Q: What surface does this nanobody cover on its target, an AAA domain-containing protein?

Target: MSTKILVSGYEASGKSTLTSQIKNALVINFDKKEYSFNVPHANFKNYEGMESVITFINDKIKAYKEKFKEFPKFIVIDTVTQLYAAMTRYNSVKYTGFKIHEQNNIDTLDLNNYIENVLIANGVSVVIVAHTMVDEKSDRHIIPAQGQFAKAGSWLSIVNDSLFIEKSSGKLVVYFTSFKYPARTTLKDLPDKVGINEFDINEYLNKLVNAKNEIEEYIL

Starting nanobody: QVQLQESGGGLVQAGGSLRLSCAASGRGAGGNYMGWFRQAPGKEREFVTAINTVFGRKNYADSVKGRFTISRDNAKNTAYLQMNSLKPEDTAVYYCAGIRGGSARYESDYAYWGQGTQVTVSS

Co-folded model of the target and the binder:
Amino acid sequence: MSTKILVSGYEASGKSTLTSQIKNALVINFDKKEYSFNVPHANFKNYEGMESVITFINDKIKAYKEKFKEFPKFIVIDTVTQLYAAMTRYNSVKYTGFKIHEQNNIDTLDLNNYIENVLIANGVSVVIVAHTMVDEKSDRHIIPAQGQFAKAGSWLSIVNDSLFIEKSSGKLVVYFTSFKYPARTTLKDLPDKVGINEFDINEYLNKLVNAKNEIEEYIL
Amino acid sequence: QVQLQESGGGLVQAGGSLRLSCAASGRGAGGNYMGWFRQAPGKEREFVTAINTVFGRKNYADSVKGRFTISRDNAKNTAYLQMNSLKPEDTAVYYCAGIRGGSARYESDYAYWGQGTQVTVSS
């Protein structure tokens, strides 16, 4: 089985450091800065429509298979926030008026459909990395949304599991459950949070995949 | 855009075999799935088979399992449909199709279509 999970936090919260530790993963970097960790990755440079992003990811999965003789078990999208920024800039130049919003909706739906029907359906789990911000009017921690997900919510609305990473007083903390932060998990018997030094993302992901395998026998 | 061209159709006696080809060209050629649908006279178009262009996973309609085999040559962006043990009810126009996402079994999820090739199975 495969799953999708959100990892969010403020800029410079250690999201890339944490997600770079995932074994058997291919990282797709959407940051302008090149990815700096010694793990399988690809730096995306030129957004030319969502089809170009999907084609790029497929090409890099094939390259990963050729190099390592197996498909990646995880795709890490680092970050979907930067991907959506590139998408909106491109669509704002290419289209006018209401068509910009229509194209943003189409593109974000296409990405989600690709994740579900190509990656997840073929046994590849997806780790979606996103920036979090505080909405000054509501004092809520939100994940900025674009296109189709702007109306229905963020990535948080389509994942069952979301980790939040906070850097406080020089220490990193991972939240599994919170009333304040966008964190929740389907795993039982976890504390609300742990320090980063006591957190093994590979063990966590393995437990998620195993729990999903157990639920499968109850799906009609 | 992606362009799909079928070939290999024709007339064959029941019990015989045919091999269809679907060559994909253009930007994003092949999509995430390539497959075949067919339409018999007076009937709606129905799913036959599909192959994932990245992972190689294959899907077959129950009516063709064990008789039809889909394959792909990644270097040529070409999908092949080997049809064995053909029956008169296999007579149809066969359409090659491709999708970027969505379900491999649902016609509405396919964005790219060939013009079709006629397969006629005589008794």
């Amino acid at each position: 089985m495969s799953t999708k999970i959100l990892v969010s936090g403020y800029e410079a919260s250690g999201k890339s450091t944490l997600t770079s530790q995932i074994k058997n993963a291919l990282v797709i970097n959407f940051d302008k800065k090149e990815y700096s960790f010694n793990v399988p990755h690809a730096n995306f440079k030129n957004y030319e429509g969502m089809e170009s992003v999907i084609t790029f990811i497929n090409d890099k999965i094939k390259a990963y298979k050729e190099k390592f003789k197996e498909f990646p078990k995880f795709i890490v999208i680092d970050t979907v926030t930067q991907l959506y920024a590139a998408m909106t800039r491109y669509n704002s130049v290419k289209y006018t008026g209401f068509k910009i919003h229509e194209q943003n909706n189409i593109d974000t739906l296409d990405l989600n459909n690709y994740i579900e029907n190509v990656l997840i359906a073929n046994g590849v789990s997806v780790v979606i990395v996103a920036h979090t911000m505080v909405d000054e009017k509501s004092d809520r921690h939100i994940i900025p949304a674009q296109g189709q997900f702007a109306k229905a919510g963020s990535w948080l609305s389509i994942v069952n599991d979301s980790l939040f990473i906070e850097k406080s007083s020089g220490k990193l903390v991972v939240y599994f459950t919170s009333f304040k932060y966008p964190a929740r998990t389907t795993l039982k018997d976890l504390p609300d949070k742990v320090g980063i030094n006591e957190f093994d993302i590979n063990e966590y992901l393995n437990k998620l995949v195993n729990a999903k395998n157990e639920i499968e026998e109850y799906i009609l | 855009q992606v362009q799909l061209q079928e070939s290999g159709g024709g007339l064959v006696q029941a019990g015989g075999s045919l091999r269809l080809s679907c060559a994909a060209s253009g930007r994003g050629a092949g999509g995430n799935y390539m497959g075949w649908f067919r339409q018999a006279p007076g009937k709606e178009r129905e799913f036959v088979t599909a192959i994932n262009t990245v992972f190689g996973r294959k899907n077959y309609a129950d009516s063709v399992k064990g008789r039809f085999t889909i394959s792909r040559d990644n270097a040529k962006n070409t999908a092949y449909l080997q049809m064995n043990s053909l029956k008169p009810e296999d007579t149809a126009v066969y359409y090659c199709a491709g999708i970027r996402g969505g379900s491999a079994r649902y016609e509405s999820d396919y964005a790219y279509w060939g013009q079709g090739t006629q397969v006629t199975v005589s008794s």

A: It covers a mostly helical face, formed by the target's Glu51 to Lys62 and Asp110 to Asn122, with Phe71 and Val124 in nearby loops. All structures here are model-generated, and every effect on binding is a prediction, not a measurement. Numbering runs sequentially along each chain, without an antibody scheme.

Q: Each round mutates the nanobody's best design so far, the parent. What does Y33S/Y106R do?

A: It underperforms in silico, so the starting design remains the parent. Tyr33 in CDR1 only grazes the target's Asn117 and Asn122, and Tyr106 in CDR3 makes no consistent contact. The variant cannot be placed reliably, and those sparse contacts do not explain why.

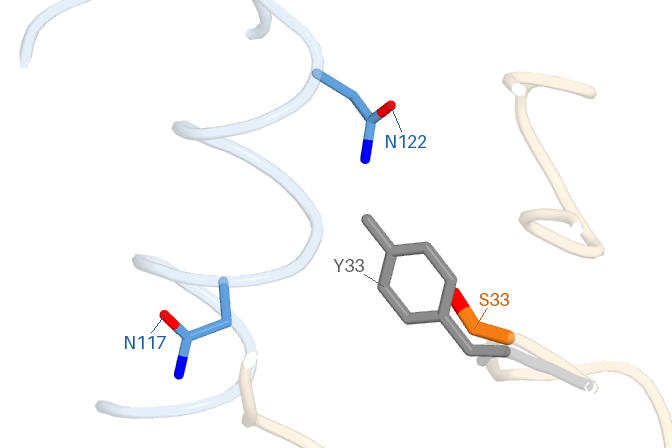
Y33S is shown near Asn117 and Asn122, with the old side chain gray, the new one orange and target residues blue. Each close-up shows one of several predicted models, with close polar atoms joined by dashes; the text follows the consensus of the predictions, so the two can differ.

Q: What about Y33M/F55L?

A: The pair brings a large predicted loss. Phe55 in CDR2 lies against a largely hydrophobic target patch of Ile61, Phe71, Val118, Leu119, Asn122 and Val124. The smaller leucine may cover it poorly, but the variant has no dependable pose, and Met33 could share the blame.

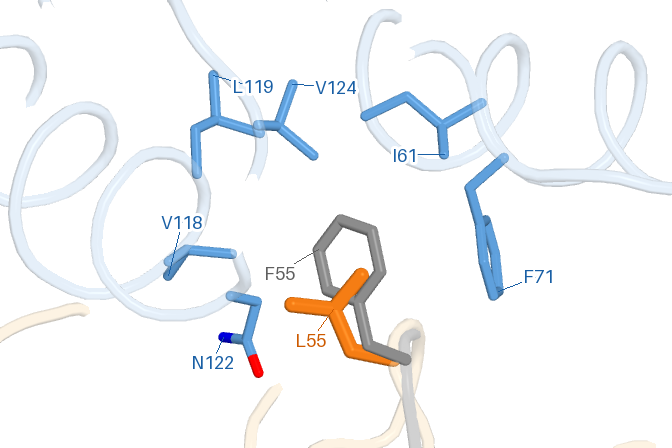
F55L is overlaid on the parent's pose, by Ile61, Phe71 and Leu119.

Q: And G30N/N52E/S103N?

A: This outperforms in silico and becomes the parent. In CDR1, Asn30 brushes the target's Thr55, where glycine had no stable contact. Glu52 in CDR2 still skims Val118 and Asn122, and Asn103 in CDR3 still skims Asn117. Elsewhere, the nanobody's Arg100 gains contact with Ile54 while Phe55 loses Val118. These small shifts single out no mutation.

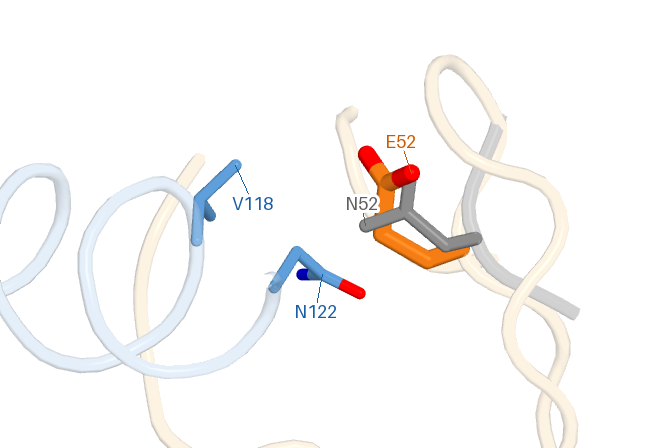
N52E appears beside the target's Val118 and Asn122.

Q: How does R27N/F55S/G101P fare?

A: It is predicted to impair binding severely, and no credible pose emerges. Arg27 in CDR1 had a salt bridge to the target's Glu48, which neutral asparagine cannot form. Serine offers little to Phe55's hydrophobic patch. Gly101 in CDR3 had a backbone-to-backbone hydrogen bond with the target's Tyr114, and proline restricts the backbone and lacks an amide hydrogen. Any of these could matter.

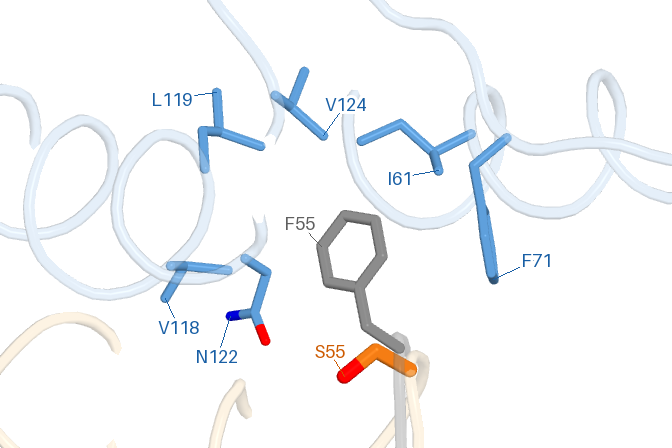
F55S is superimposed on the parent's pose, near Ile61, Phe71 and Val124.

Q: What comes of R57S/G101V?

A: A large predicted gain makes this the new parent. Val101 exchanges glycine's hydrogen bond with Tyr114 for packing against the target's Asp110, Asn113 and Tyr114, plus a backbone hydrogen bond to Asn117. In CDR2, Arg57 rested on Asn122 and bonded to Ala121's backbone, whereas Ser57 hydrogen-bonds to Asn122.

The nanobody's Asn32 loses contact with Tyr114, and Arg100 with Ile54. Valine's added nonpolar surface plausibly outweighs this, though serine may also contribute.

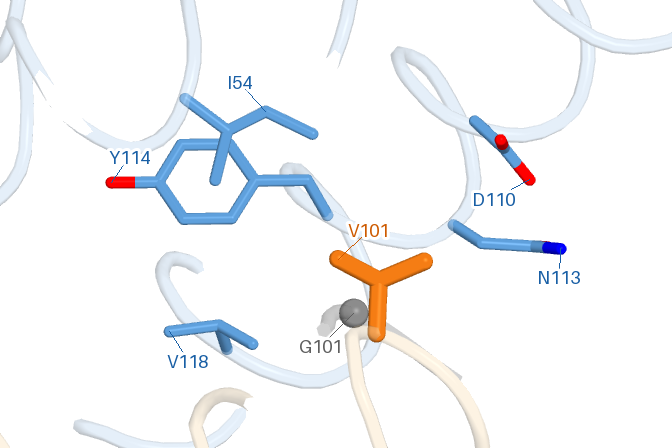
G101V is drawn with the target's Asp110, Asn113 and Tyr114.

Q: What happens with Y33N/E52W/F55N?

A: It underperforms badly in silico, leaving the pose uncertain. In this parent, Tyr33 hydrogen-bonds to the target's Asn122 and the backbone of Asn117, and asparagine may be too short to do so. Trp52 adds bulk where glutamate only skimmed the surface, and Asn55 offers a polar amide to a hydrophobic patch. Their effects cannot be separated.

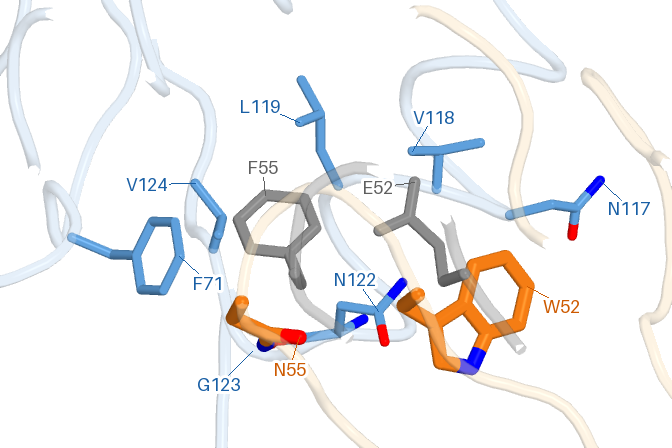
F55N and E52W are shown with Phe71, Val118 and Asn122.

Q: And R100F alone?

A: The predicted loss is large. Arg100 in CDR3 lay against the target's Glu51 and formed a salt bridge with it. The variant adopts a different pose, with Phe100 on the Ile61, Phe71 and Leu119 patch that Phe55 occupied. Losing the polar link may free the nanobody to settle in a less favorable orientation.

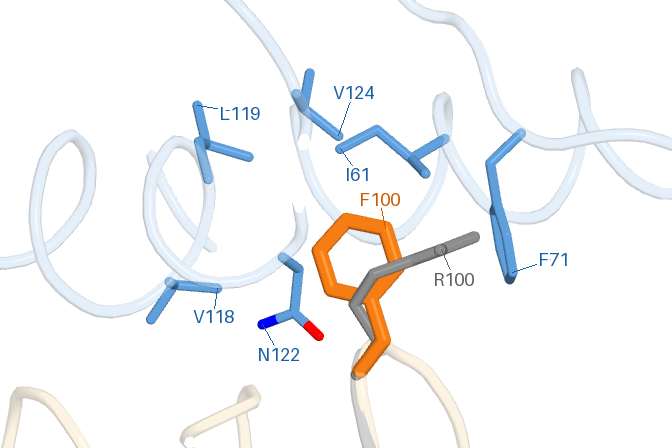
R100F is shown by Ile61, Phe71 and Leu119, with the parent laid onto the variant's pose.

Q: What does N32S/V54F/F55L do?

A: Binding is predicted to be greatly impaired, and the model finds no trustworthy placement. Asn32 in CDR1 hydrogen-bonded to the target's Asn58 and touched Val118, while Val54 in CDR2 nestled against Asn58, Ile61 and Lys62. Serine may fall short, phenylalanine may crowd the helix, and Leu55 removes the ring next door.

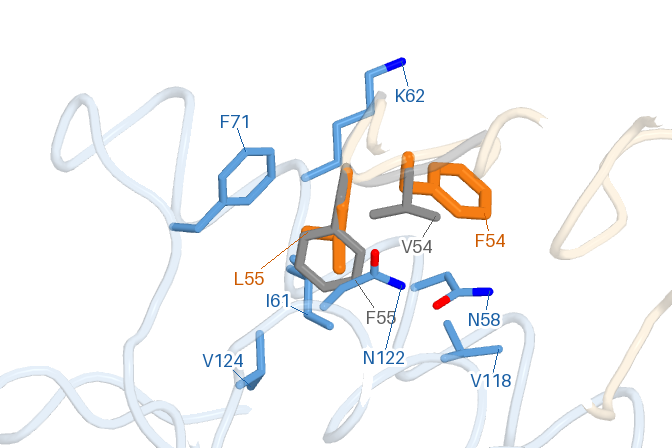
F55L and V54F appear with Asn58, Ile61, Lys62 and Phe71.

Q: How about N103S, restoring the original serine?

A: It underperforms the parent in silico, so Asn103 stays. Both residues make only glancing contact with the target's Asn117. The lone mutation shows a preference for asparagine in this parent, but the contacts give no reason.

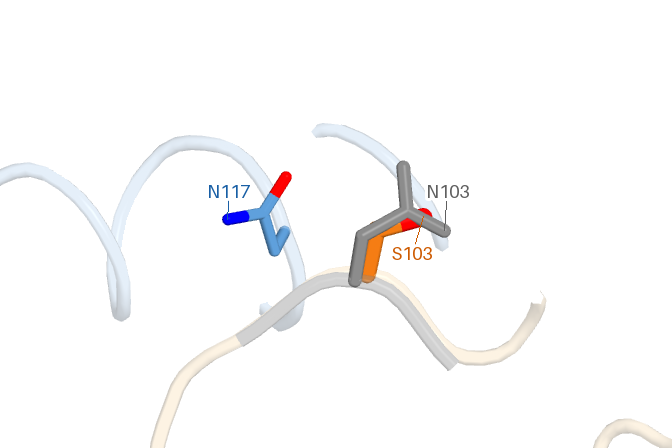
N103S is shown next to the target's Asn117.

Q: What is the result for V54N/G102S?

A: It gives a steep predicted loss. Asn54 hydrogen-bonds to the backbone of the target's Asn58 but gives up valine's packing. Ser102 in CDR3 grazes Asn113 as well as the Asn117 that glycine brushed.

The nanobody gains hydrogen bonds from Asn30 to the target's Asp59 and from Tyr112 to Glu51, and Glu52 meets Val118. However, Tyr33 loses its bond to Asn122, and Val101 loses Asn113 and Asn117. The new polar links apparently do not compensate.

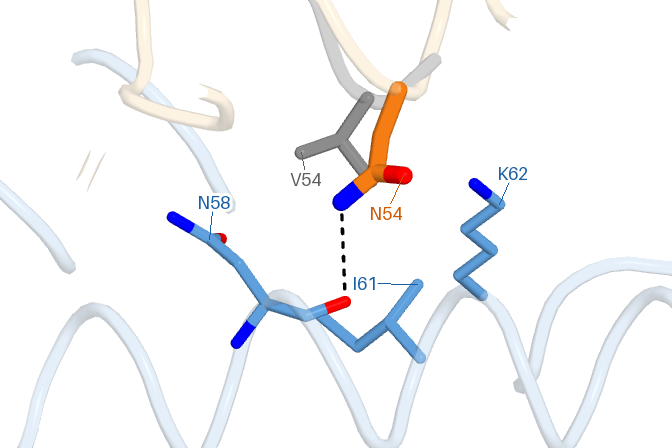
V54N is drawn against Asn58, Ile61 and Lys62.

Q: And V54Y/F55I?

A: This is predicted to impair binding. Tyr54 keeps only Asn58 of valine's target partners, and Ile55 keeps only Asn122 of phenylalanine's. Glu52 and Ser57 settle against Val118 and Asn122 respectively, but Arg100's salt bridge and Val101's bond to Asn117 disappear. Hydrophobic character alone seems insufficient here without the matching shape.

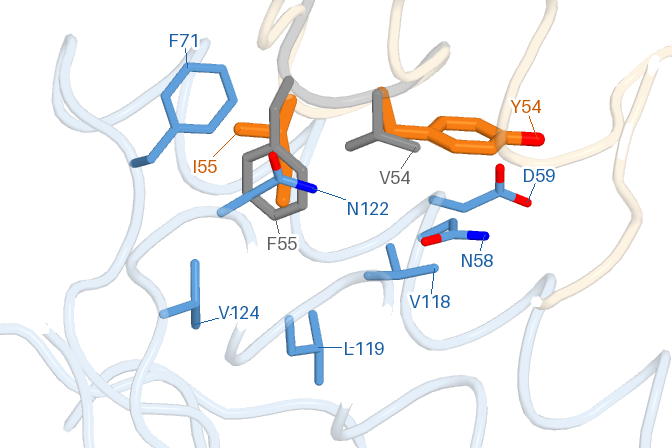
F55I and V54Y are shown with Asn58, Phe71 and Asn122.

Q: What does G31L/R100Y bring?

A: It brings a predicted gain and is carried forward. Tyr100 gives up the salt bridge but lies against the target's Glu51, Ile54 and Asp110, and hydrogen-bonds to Glu51's backbone. Its hydroxyl, which phenylalanine lacks, may help hold the ring in place. Neither glycine nor leucine at CDR1 position 31 makes lasting contact, so tyrosine is the likelier cause, though it is not isolated.

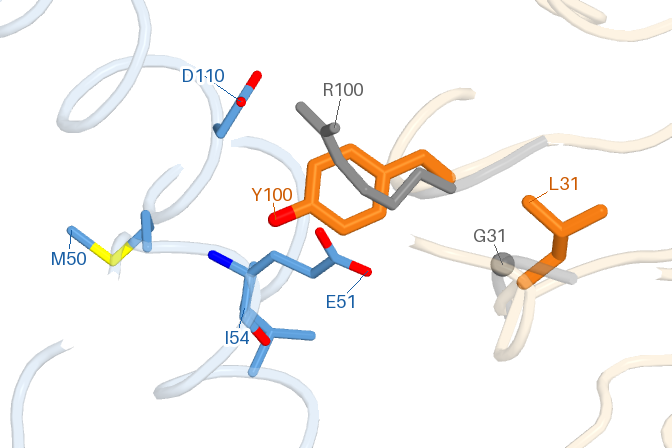
R100Y and G31L appear with Glu51, Ile54 and Asp110.

Q: How does V54Q compare?

A: It underperforms by a wide margin in silico, with no reliable pose. This lone mutation replaces valine's compact fit against the target's Asn58, Ile61 and Lys62 with a longer, polar side chain. Together with the asparagine, phenylalanine and tyrosine variants, it suggests a site suited to something small and nonpolar.

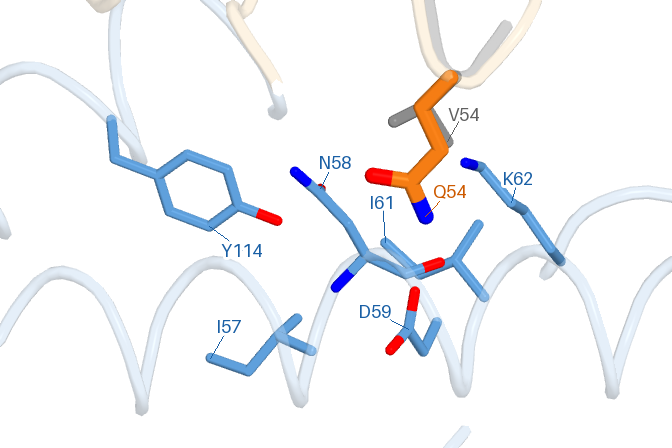
V54Q is overlaid on the parent's pose, beside Asn58, Ile61 and Lys62.

Q: And E52V?

A: It is predicted to improve binding and becomes the parent. Valine rests against the target's Asn122, as glutamate now did, while Ser57 loses its hydrogen bond to that residue. No new contact accounts for the gain, but removing a charge from a partly buried position may help.

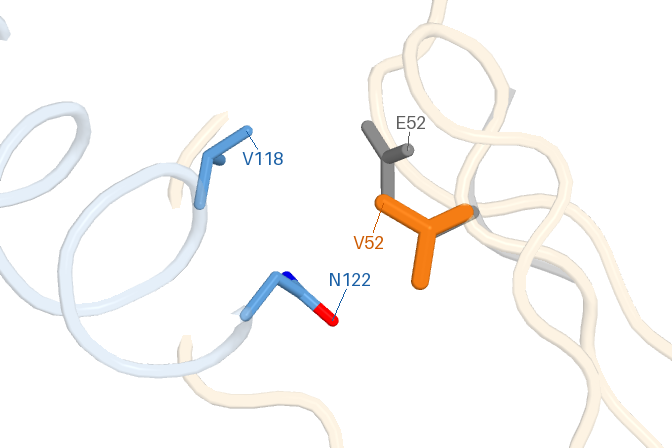
E52V is shown near Val118 and Asn122.

Q: What about Y33A/V52I?

A: The outcome is a predicted loss. Ala33 loses tyrosine's hydrogen bonds to the target's Asn117 and Asn122 and makes no regular contact. Ile52 keeps valine's contact with Asn122, and the nanobody's Asn103 settles against Asn117. The missing tyrosine is the more obvious suspect, although isoleucine is not tested separately.

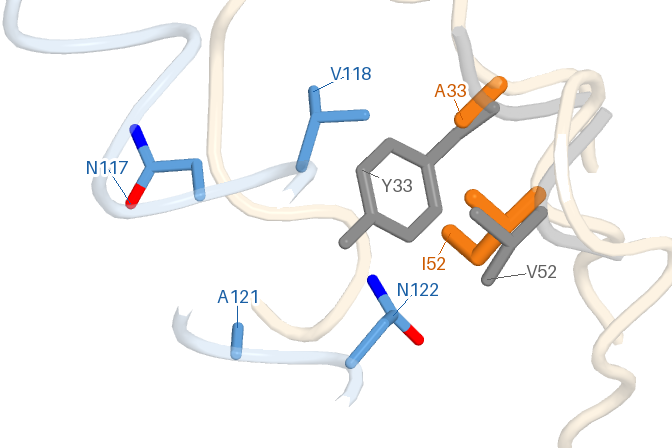
Y33A and V52I are drawn with Asn117 and Asn122.

Q: What does G102L do?

A: It is predicted to impair binding heavily. Glycine only brushes the target's Asn117, and leucine brushes Asn113 too, so contacts explain little. The Ser102 variant also fared poorly, so CDR3 may need glycine's backbone freedom or small size here.

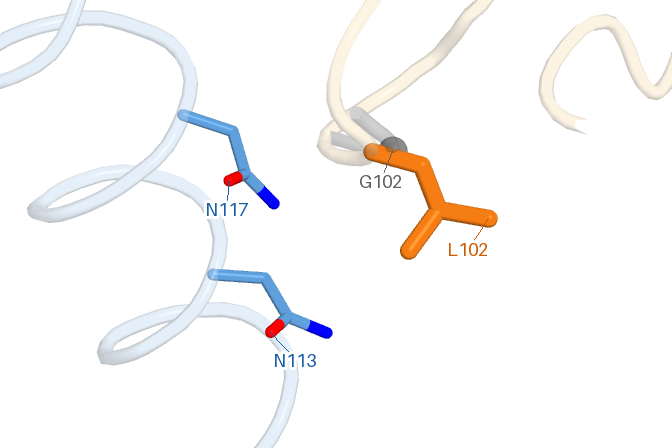
G102L is shown beside Asn113 and Asn117.

Q: And Y33L/F55Y?

A: The pair strongly underperforms in silico. Leu33 cannot make tyrosine's hydrogen bonds and no longer engages the target. Tyr55 keeps most of phenylalanine's partners, exchanging Leu119 for Val118, and Gly102 gains a backbone hydrogen bond to the target's Asn117. The lost Tyr33 bonds, a hydroxyl in the hydrophobic patch, or both could be responsible.

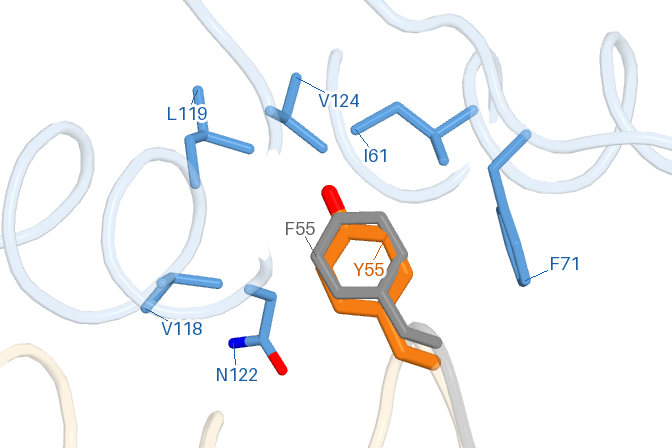
F55Y appears among Ile61, Phe71, Val118 and Leu119.

Q: Which design is best overall?

A: It is the one from the E52V round, carrying G30N/G31L/N52V/R57S/R100Y/G101V/S103N relative to the start. It far outperforms the starting design in silico, with a confidently modelled interface.

Final nanobody: QVQLQESGGGLVQAGGSLRLSCAASGRGANLNYMGWFRQAPGKEREFVTAIVTVFGSKNYADSVKGRFTISRDNAKNTAYLQMNSLKPEDTAVYYCAGIYVGNARYESDYAYWGQGTQVTVSS

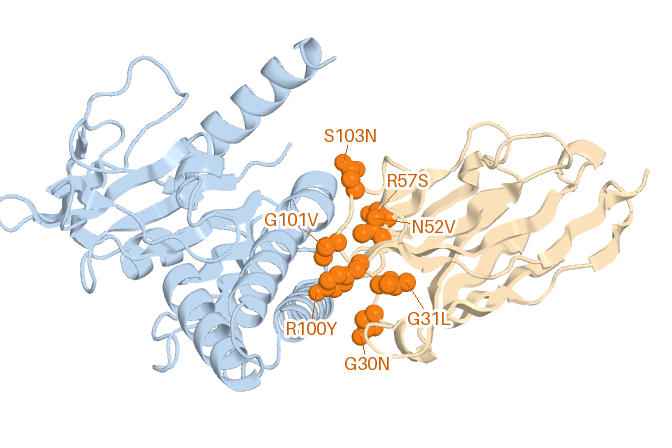
The final complex has the target in pale blue, the nanobody in pale orange and the mutated side chains as orange spheres.

Q: What does this target want from a binder?

A: In CDR2, the predictions favor Phe55 on the target's hydrophobic patch around Ile61, Phe71, Leu119 and Val124, with compact, nonpolar Val54 against Asn58, Ile61 and Lys62. Beside Asn122, they prefer valine to glutamate at position 52.

In CDR1, they favor hydrogen-bonding side chains: Asn32 for the target's Asn58, and Tyr33 for Asn117 and Asn122. Every variant replacing Tyr33 or Phe55 is a predicted loss, although each also carries other mutations.

In CDR3, they favor Tyr100 across the target's Glu51, Ile54 and Asp110, and Val101 against Asp110, Asn113 and Tyr114, followed by Gly102 and Asn103.

They argue against polar or bulky residues at nanobody position 54, phenylalanine at 100, added bulk at 102, and trading snug packing for scattered hydrogen bonds.